Side-chain replacements in a nanobody against an LLM class oxidoreductase

The target was an LLM class flavin-dependent oxidoreductase from Myxococcia, possibly a single domain of the full protein. Its binding site spanned helices, strands and loops, and combined aromatic and aliphatic side chains with several polar ones. All structures described here were computed, and all binding outcomes were predicted from them rather than measured.

Target sequence: MVESIQAASRWADGLCGFSFGPSAAEMDLQFEAARRAWDERGRPTPWLGTGFWYAIGPNAREQLDAYLDRYLNFMAPVARENVKQICVATSPRALKDAVQQAKDSGADDVLLVPTTADPDDVHRVTDILG

Starting nanobody (VHH) sequence: QVQLVESGGGLVQAGGSLRLSCTASGRIFSGSIWAWFRQAPGKEREFLATVIGFYGLTYYMDSVKGRFTISRDKGKNTVYLQMDSLKPEDTAVYYCTAKDNPFYDPLYWGQGTQVTVSS

Predicted structure:
């Protein structure tokens, strides 16, 4: 089956997306498309999730940039640099703001995608978000 | 698993246009990243352009900027490459790629479609 927001509306209780940035504009468009798809089928309002890359800790910016260089290694360097500029969740304040922005767009859940295997980052996130 | 199938290649005269399509079978996440590459005989595979995310942010290499346009169909698992002002040096096999899950890291490749630009 070719899967899309419309296809998922036939069988899923909700949609888990991803936002580069994150970006309120991207999340708003994505969630509105999902709401329309579920509504057109007469189904209840869908569960809406999103996720985004983050980094915190002493070298957050460098950590996120290194992750993106590895993850996007198929891109030319200039394209990777542009992605790095839009991925901004690199401080405790930016992380809190990004989570609140996702909630304000209507997210029921926010998946925080770590850019390191360091378990200390998980503890830092827990402390930041409370 | 995701399979990517390109179509729309063919023979065209210099200065002409072609539109390539790439359709994914299987699951594609809304945050997916799509890209086009090409490979001419005896040369390394060349990254051309990418479109990322649901909002559709795009980037182009200088060799194709202004002539090629990447886009995605938000209602389908399909990405396009509109190629205008084609030159003989654009002759190559064109490959579609995608990363469909930001949490898992396979890069999927299509089988390729031949574009031949005659002088």
């Amino acid at each position: 089956m070719v899967e899309s927001i419309q296809a998922a509306s036939r069988w899923a209780d909700g949609l888990c997306g991803f936002s580069f940035g994150p970006s309120a504009a991207e999340m708003d468009l994505q969630f509105e498309a999902a709401r329309r798809a579920w509504d057109e089928r007469g189904r209840p309002t869908p569960w809406l999730g999103t996720g985004f890359w983050y980094a915190i800790g002493p070298n957050a910016r460098e950590q996120l940039d290194a992750y993106l260089d590895r993850y996007l290694n198929f891109m030319a360097p200039v394209a990777r640099e542009n992605v790095k500029q839009i991925c901004v969740a690199t401080s405790p304040r930016a992380l809190k703001d990004a989570v609140q922005q996702a909630k304000d767009s209507g997210a029921d859940d926010v998946l925080l995608v770590p850019t390191t295997a360091d378990p200390d980052d998980v503890h830092r996130v827990t402390d930041i978000l409370g | 698993q995701v399979q990517l199938v390109e179509s729309g290649g063919g023979l065209v005269q210099a200065g002409g246009s072609l539109r390539l399509s790439c359709t994914a079978s299987g699951r594609i996440f809304s945050g997916s990243i799509w890209a086009w590459f090409r490979q001419a005989p005896g040369k390394e595979r060349e990254f051309l352009a990418t479109v990322i995310g649901f909002y559709g942010l795009t980037y182009y290499m200088d060799s194709v900027k202004g002539r090629f346009t990447i886009s995605r169909d938000k209602g389908k698992n399909t990405v396009y490459l509109q190629m205008d002002s084609l030159k003989p040096e654009d002759t190559a096999v064109y490959y579609c790629t995608a990363k469909d899950n930001p949490f898992y890291d396979p890069l999927y490749w299509g089988q390729g479609t031949q574009v031949t630009v005659s002088s």

Residues were numbered sequentially along each chain, without an antibody numbering scheme. In the starting complex, the binder's first complementarity-determining loop, CDR1, touched target E3, F20 and Q30, among others. CDR2 lay against the helices bearing target E26 and I86, CDR3 reached target F18 and Y71, and framework residues helped cover target F74, M75 and A76. Each round modified the best design so far, termed the reference, and was judged against it.

Round 1. Against the reference, N101W likely tied on predicted binding and was not kept. Binder N101, in CDR3, had only grazed target Y71. Tryptophan lay against target F18, G51, Y71, L111 and V113, and its backbone hydrogen-bonded to Y71. The contacts did not explain why this broader coverage brought no gain.

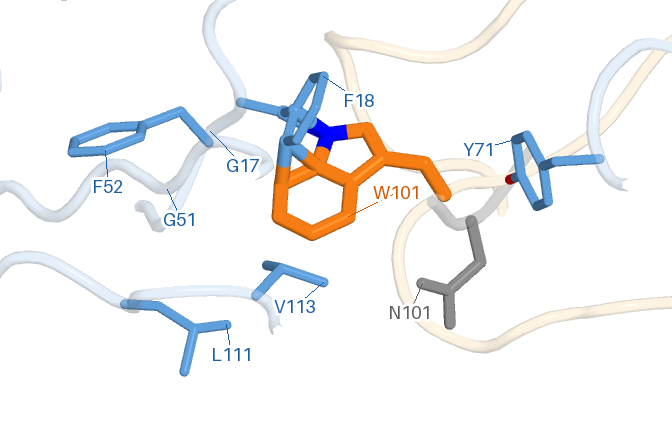
N101W near target F18, Y71, L111 and V113, with the old side chain in gray, the new one in orange and target residues in blue. Here and below, any dashes link polar atoms that lie close in one sampled model; the text counts only contacts that most of the models share.

Round 2. Swapping in R27H/K99I was predicted to leave an about equally good binder, so the reference stood. In CDR1, histidine gave up the arginine's contact with target E3, while in CDR3, isoleucine met target Y71 and F74 as lysine had. Binder P102 and F103 gained contacts, whereas binder F54 and N77 lost some. These shifts may have offset one another.

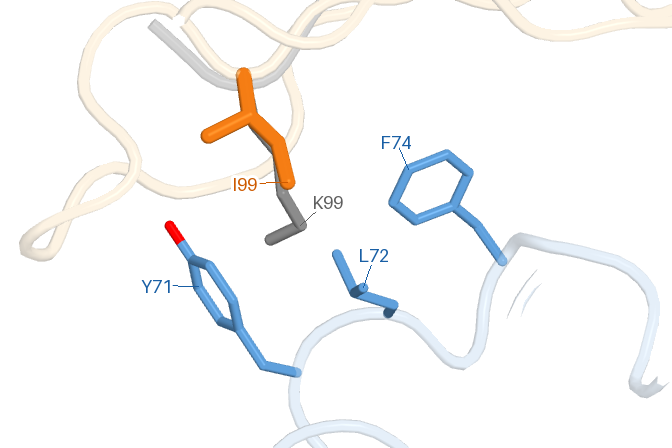
K99I beside target Y71, L72 and F74.

Round 3. Modeled binding by the L107F variant trailed that of the reference, and leucine was retained. Both side chains at this CDR3 position rested on target F74, and binder P102 added a contact with target W53. The contacts thus offered no clear cause, although a rigid ring may have fitted less comfortably than leucine.

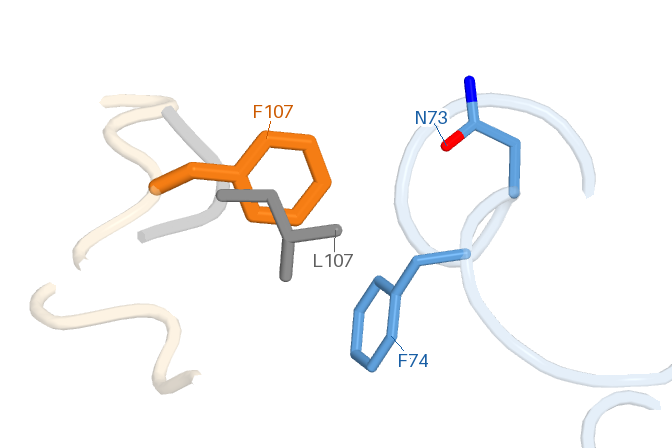
L107F beside target N73 and F74.

Round 4. G31V/F54R likely lost to the reference on predicted binding and was dropped. Valine in CDR1 found no stable partner, where glycine had brushed target F18 and F20. In CDR2, arginine kept the backbone hydrogen bond to target E26 and the contact with Q30, but lost the phenylalanine's packing against I5, E26 and L29. A charged group plausibly suited this partly nonpolar patch poorly, though neither replacement was tested alone.

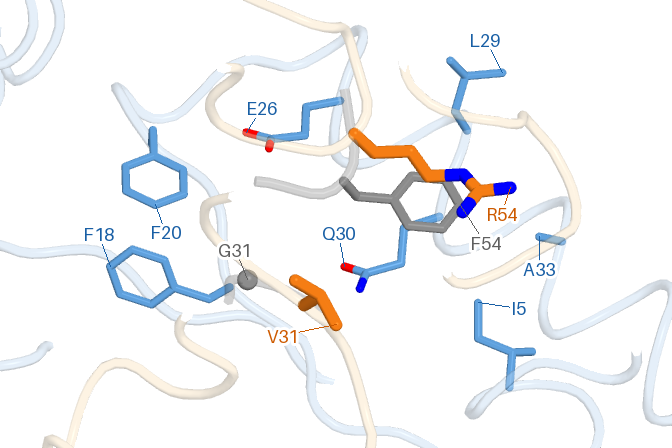
G31V/F54R among target I5, F18, F20, E26, L29 and Q30.

Round 5. Introducing L57I left computed binding about the same, and the reference was unchanged. Leucine in CDR2 had packed against target I86, which isoleucine only skimmed. That aliphatic contact therefore appeared to tolerate some loosening.

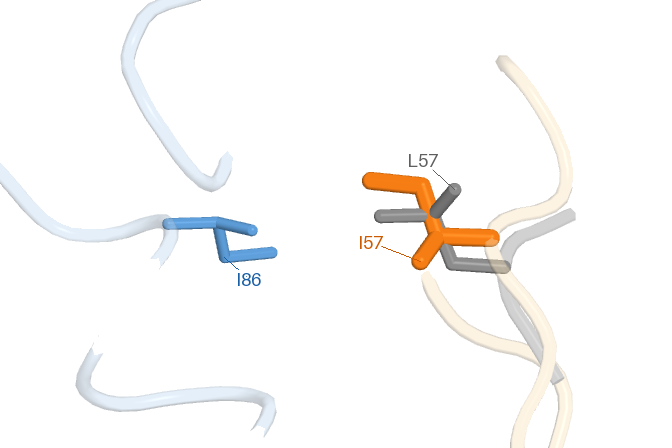
L57I beside target I86.

Round 6. Predicted binding by the N101V variant far surpassed that of the reference, and the replacement was carried forward. Where asparagine had scarcely reached target Y71, valine nestled among target F18, F20, W53 and Y71. The backbone of binder P102 gained a hydrogen bond to target Y71, while binder N77 lost its bond to target E3. Because tryptophan had merely tied here, this aromatic pocket seemed to reward a compact nonpolar shape more than hydrophobic bulk.

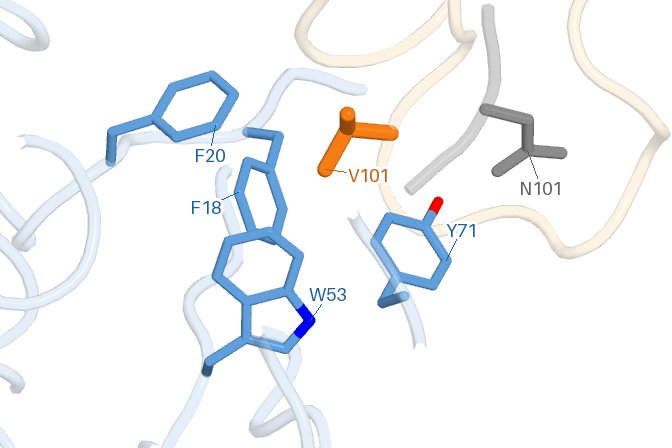
N101V among target F18, F20, W53 and Y71.

Round 7. Against the reference, P102S likely lost on modeled binding and was discarded. This CDR3 proline had contacted target F18 and V113, with a backbone hydrogen bond to Y71. Serine made only glancing contact with target G17 and F18, and the backbone bond from binder F103 to target Y71 also disappeared. Proline probably both supplied nonpolar surface and held the loop in a shape suited to these bonds.

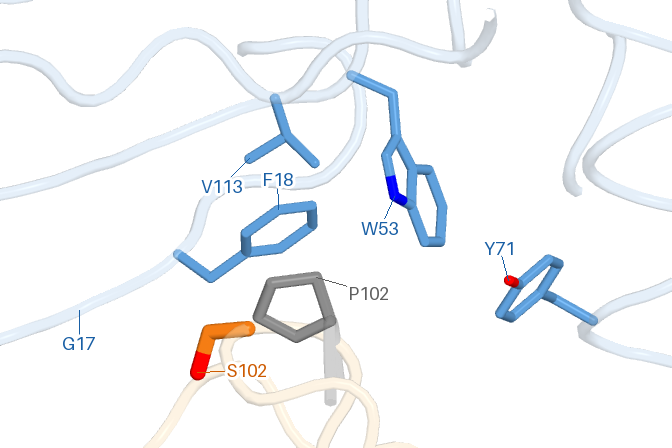
P102S near target G17, F18, Y71 and V113.

Round 8. Swapping in G31S was expected to leave binding about equal, and it was not adopted in this round. Glycine in CDR1 had lightly touched target F18 and F20. Serine packed against target F18 and hydrogen-bonded to its backbone and to target Q30. The new bonds may only have repaid the cost of removing water from the polar groups.

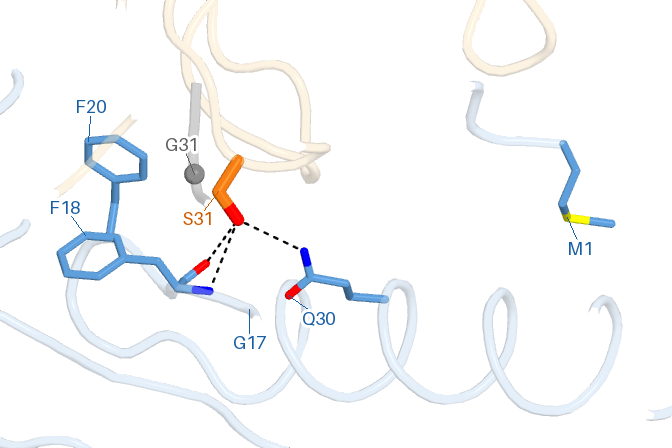
G31S near target F18, F20 and Q30.

Round 9. Computed binding by the S30V variant resembled that of the reference, so serine stayed. In the reference, this CDR1 serine lay at the fringe of target C16 and F18, whereas valine rested against target I5, L15 and G17. As with tryptophan in round 1, added nonpolar contact was not enough to improve the prediction.

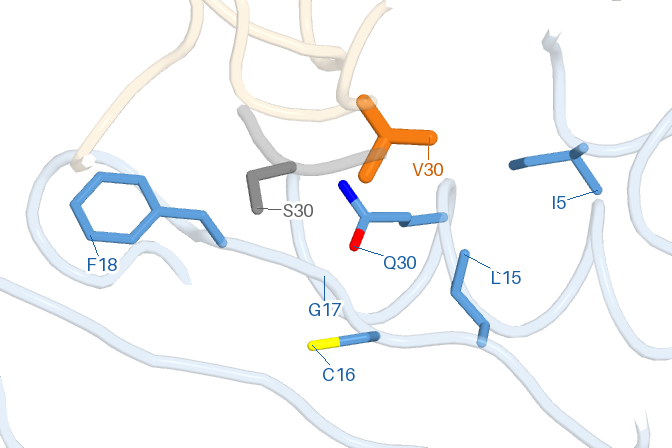
S30V near target I5, L15, G17 and F18, with the old binder superimposed on the new pose.

Round 10. L57Y likely won over the reference on predicted binding and was kept alongside N101V. Tyrosine preserved the leucine's contact with target I86 and also reached target E26, packing against it and forming a hydrogen bond. Binder F54 and Y55 lost their backbone bonds to that glutamate, and binder I33 left target F74. Tyrosine probably suited this spot because its ring could cover a nonpolar residue while its hydroxyl reached an acidic one, which neither leucine nor isoleucine could do.

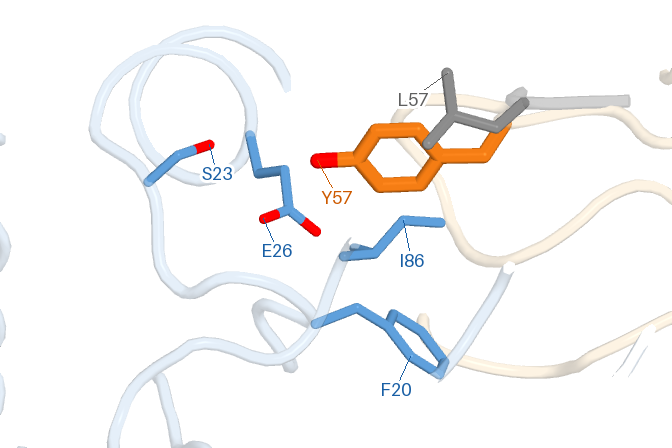
L57Y near target F20, S23, E26 and I86.

Round 11. With S32G swapped in, the nanobody was predicted to bind about equally well, and the reference was retained. Neither residue at this CDR1 position held a lasting contact with the target, consistent with the tie. Binder P102 gained packing against target W53 and backbone hydrogen bonds to target W53 and Y67, without evident benefit.

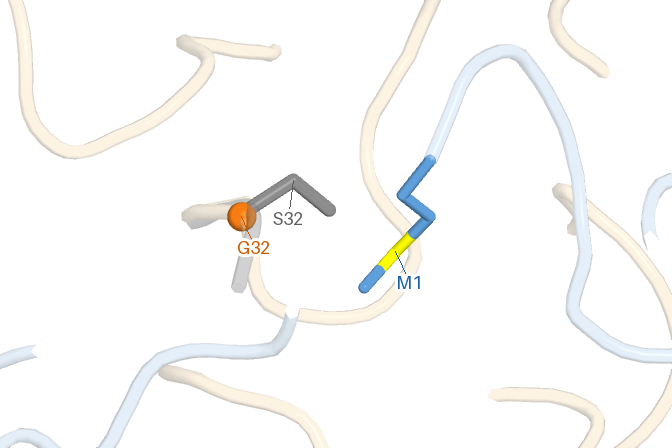
S32G shown with target M1.

Round 12. Modeled binding by the F29S/G31S variant surpassed that of the reference, and both CDR1 replacements were carried forward. Binder F29 had leaned on target M1, whereas S29 contacted target V2 and formed a backbone-to-backbone hydrogen bond with it. Binder S31 again replaced the glycine's faint contacts with packing against target F18 and bonds to the F18 backbone and Q30. The smaller residue at position 29 may have let the loop align with the target's N-terminus. However, F29S was never tested alone and G31S had tied on an earlier reference, so the gain could be assigned only to the pair.

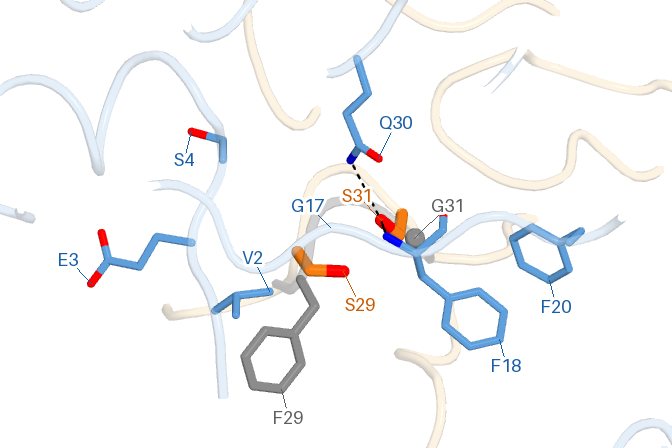
F29S/G31S near target V2, F18, F20 and Q30.

Round 13. Against the reference, I52L/Y55S likely lost on computed binding and was set aside. In CDR2, leucine kept the isoleucine's contact with target F20 but not with M75. Serine lost the tyrosine's contact with target A25, though it still touched E26 and bonded to it through the backbone. Binder I33 gained packing, but binder Y57 lost its hydrogen bond to target E26, and CDR3 lost some contact with target W53 and Y71. The cost may have been spread across the interface and could not be traced to either replacement.

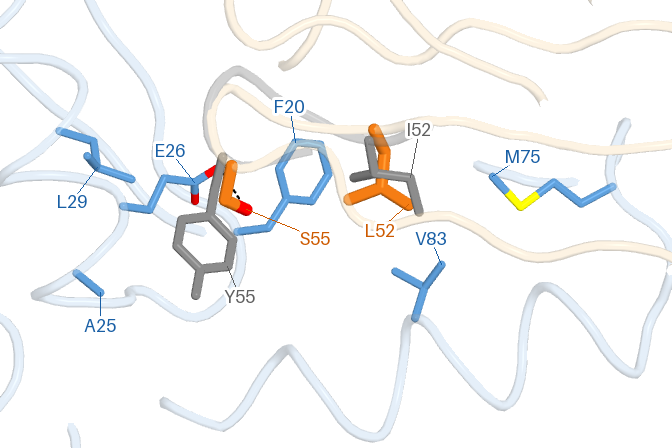
I52L/Y55S among target F20, A25, E26 and M75.

Round 14. Swapping in Y57N was predicted to leave a weaker binder, so tyrosine remained. Asparagine no longer engaged target E26 and hardly reached I86. Binder F54 and Y55 regained their backbone bonds to target E26, while binder I52, F54 and P102 lost other contacts. Polarity alone thus seemed insufficient at position 57, supporting the inference that the length and ring of tyrosine mattered.

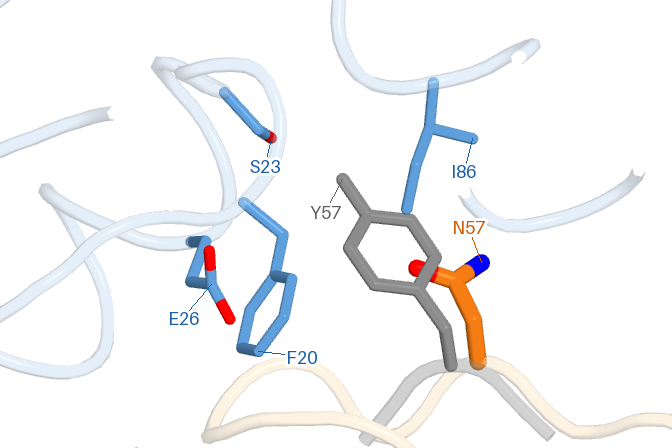
Y57N near target F20, S23, E26 and I86.

Round 15. Predicted binding by the G53P/Y55R variant trailed far behind that of the reference, and the pair was rejected. In CDR2, proline pressed against target F20, which glycine had only grazed. Arginine abandoned the tyrosine's packing against target A25 and E26 and merely brushed S23, forming no salt bridge with the glutamate. Despite some new packing elsewhere, binder S30 and S31 both lost their hydrogen bonds to target Q30. Proline may have distorted the loop, or arginine may have fitted poorly, but their effects were not separated.

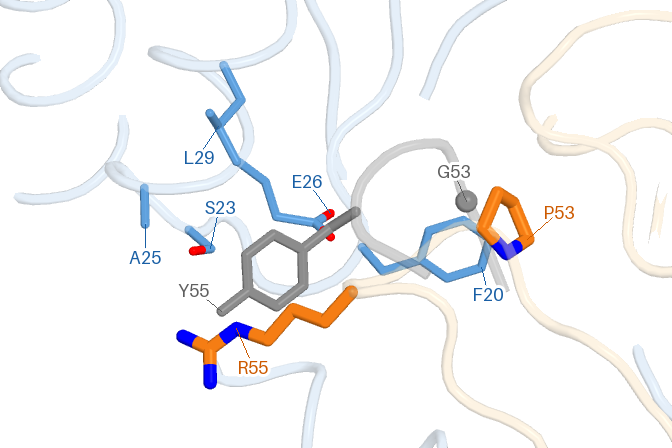
G53P/Y55R near target F20, S23, A25 and E26.

The best design overall was the reference established in round 12. It carried F29S/G31S/L57Y/N101V, was predicted to bind far better than the starting nanobody, and had a confidently modeled interface.

Final sequence: QVQLVESGGGLVQAGGSLRLSCTASGRISSSSIWAWFRQAPGKEREFLATVIGFYGYTYYMDSVKGRFTISRDKGKNTVYLQMDSLKPEDTAVYYCTAKDVPFYDPLYWGQGTQVTVSS

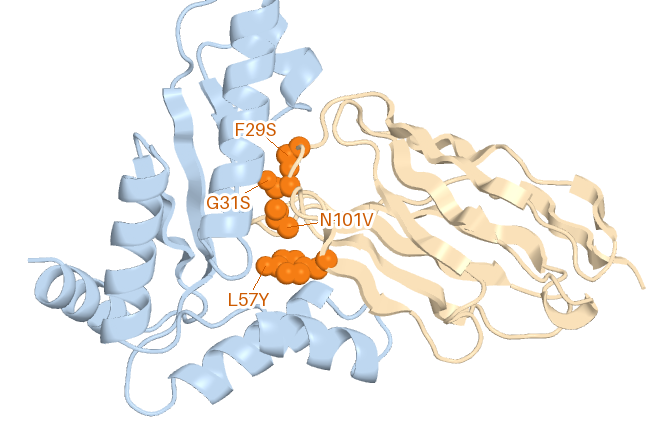
The whole final complex, with the target in pale blue, the binder in pale orange and the side chains that differ from the start as orange spheres.

Overall, the predictions favored a binder that fitted the target's aromatic pocket closely and made hydrogen bonds around it. In CDR3, they favored a compact nonpolar valine at position 101, facing target F18, F20, W53 and Y71, together with proline at 102 and leucine at 107. In CDR2, they favored tyrosine at 57, bridging target E26 and I86, and retention of binder I52, G53, F54 and Y55, although those four were altered only in paired replacements. In CDR1, they favored small polar serines at 29 and 31 together, facing target V2, F18 and Q30. Binder framework residues F37, F47 and M61 covered the target stretch from F74 to A79 but were never varied.

The predictions disfavored serine at binder position 102, phenylalanine at 107, asparagine at 57, and every pair that exchanged an aromatic residue at 54 or 55 for arginine or serine. Extra contact alone, as from tryptophan at 101 or valine at 30, brought no predicted advantage.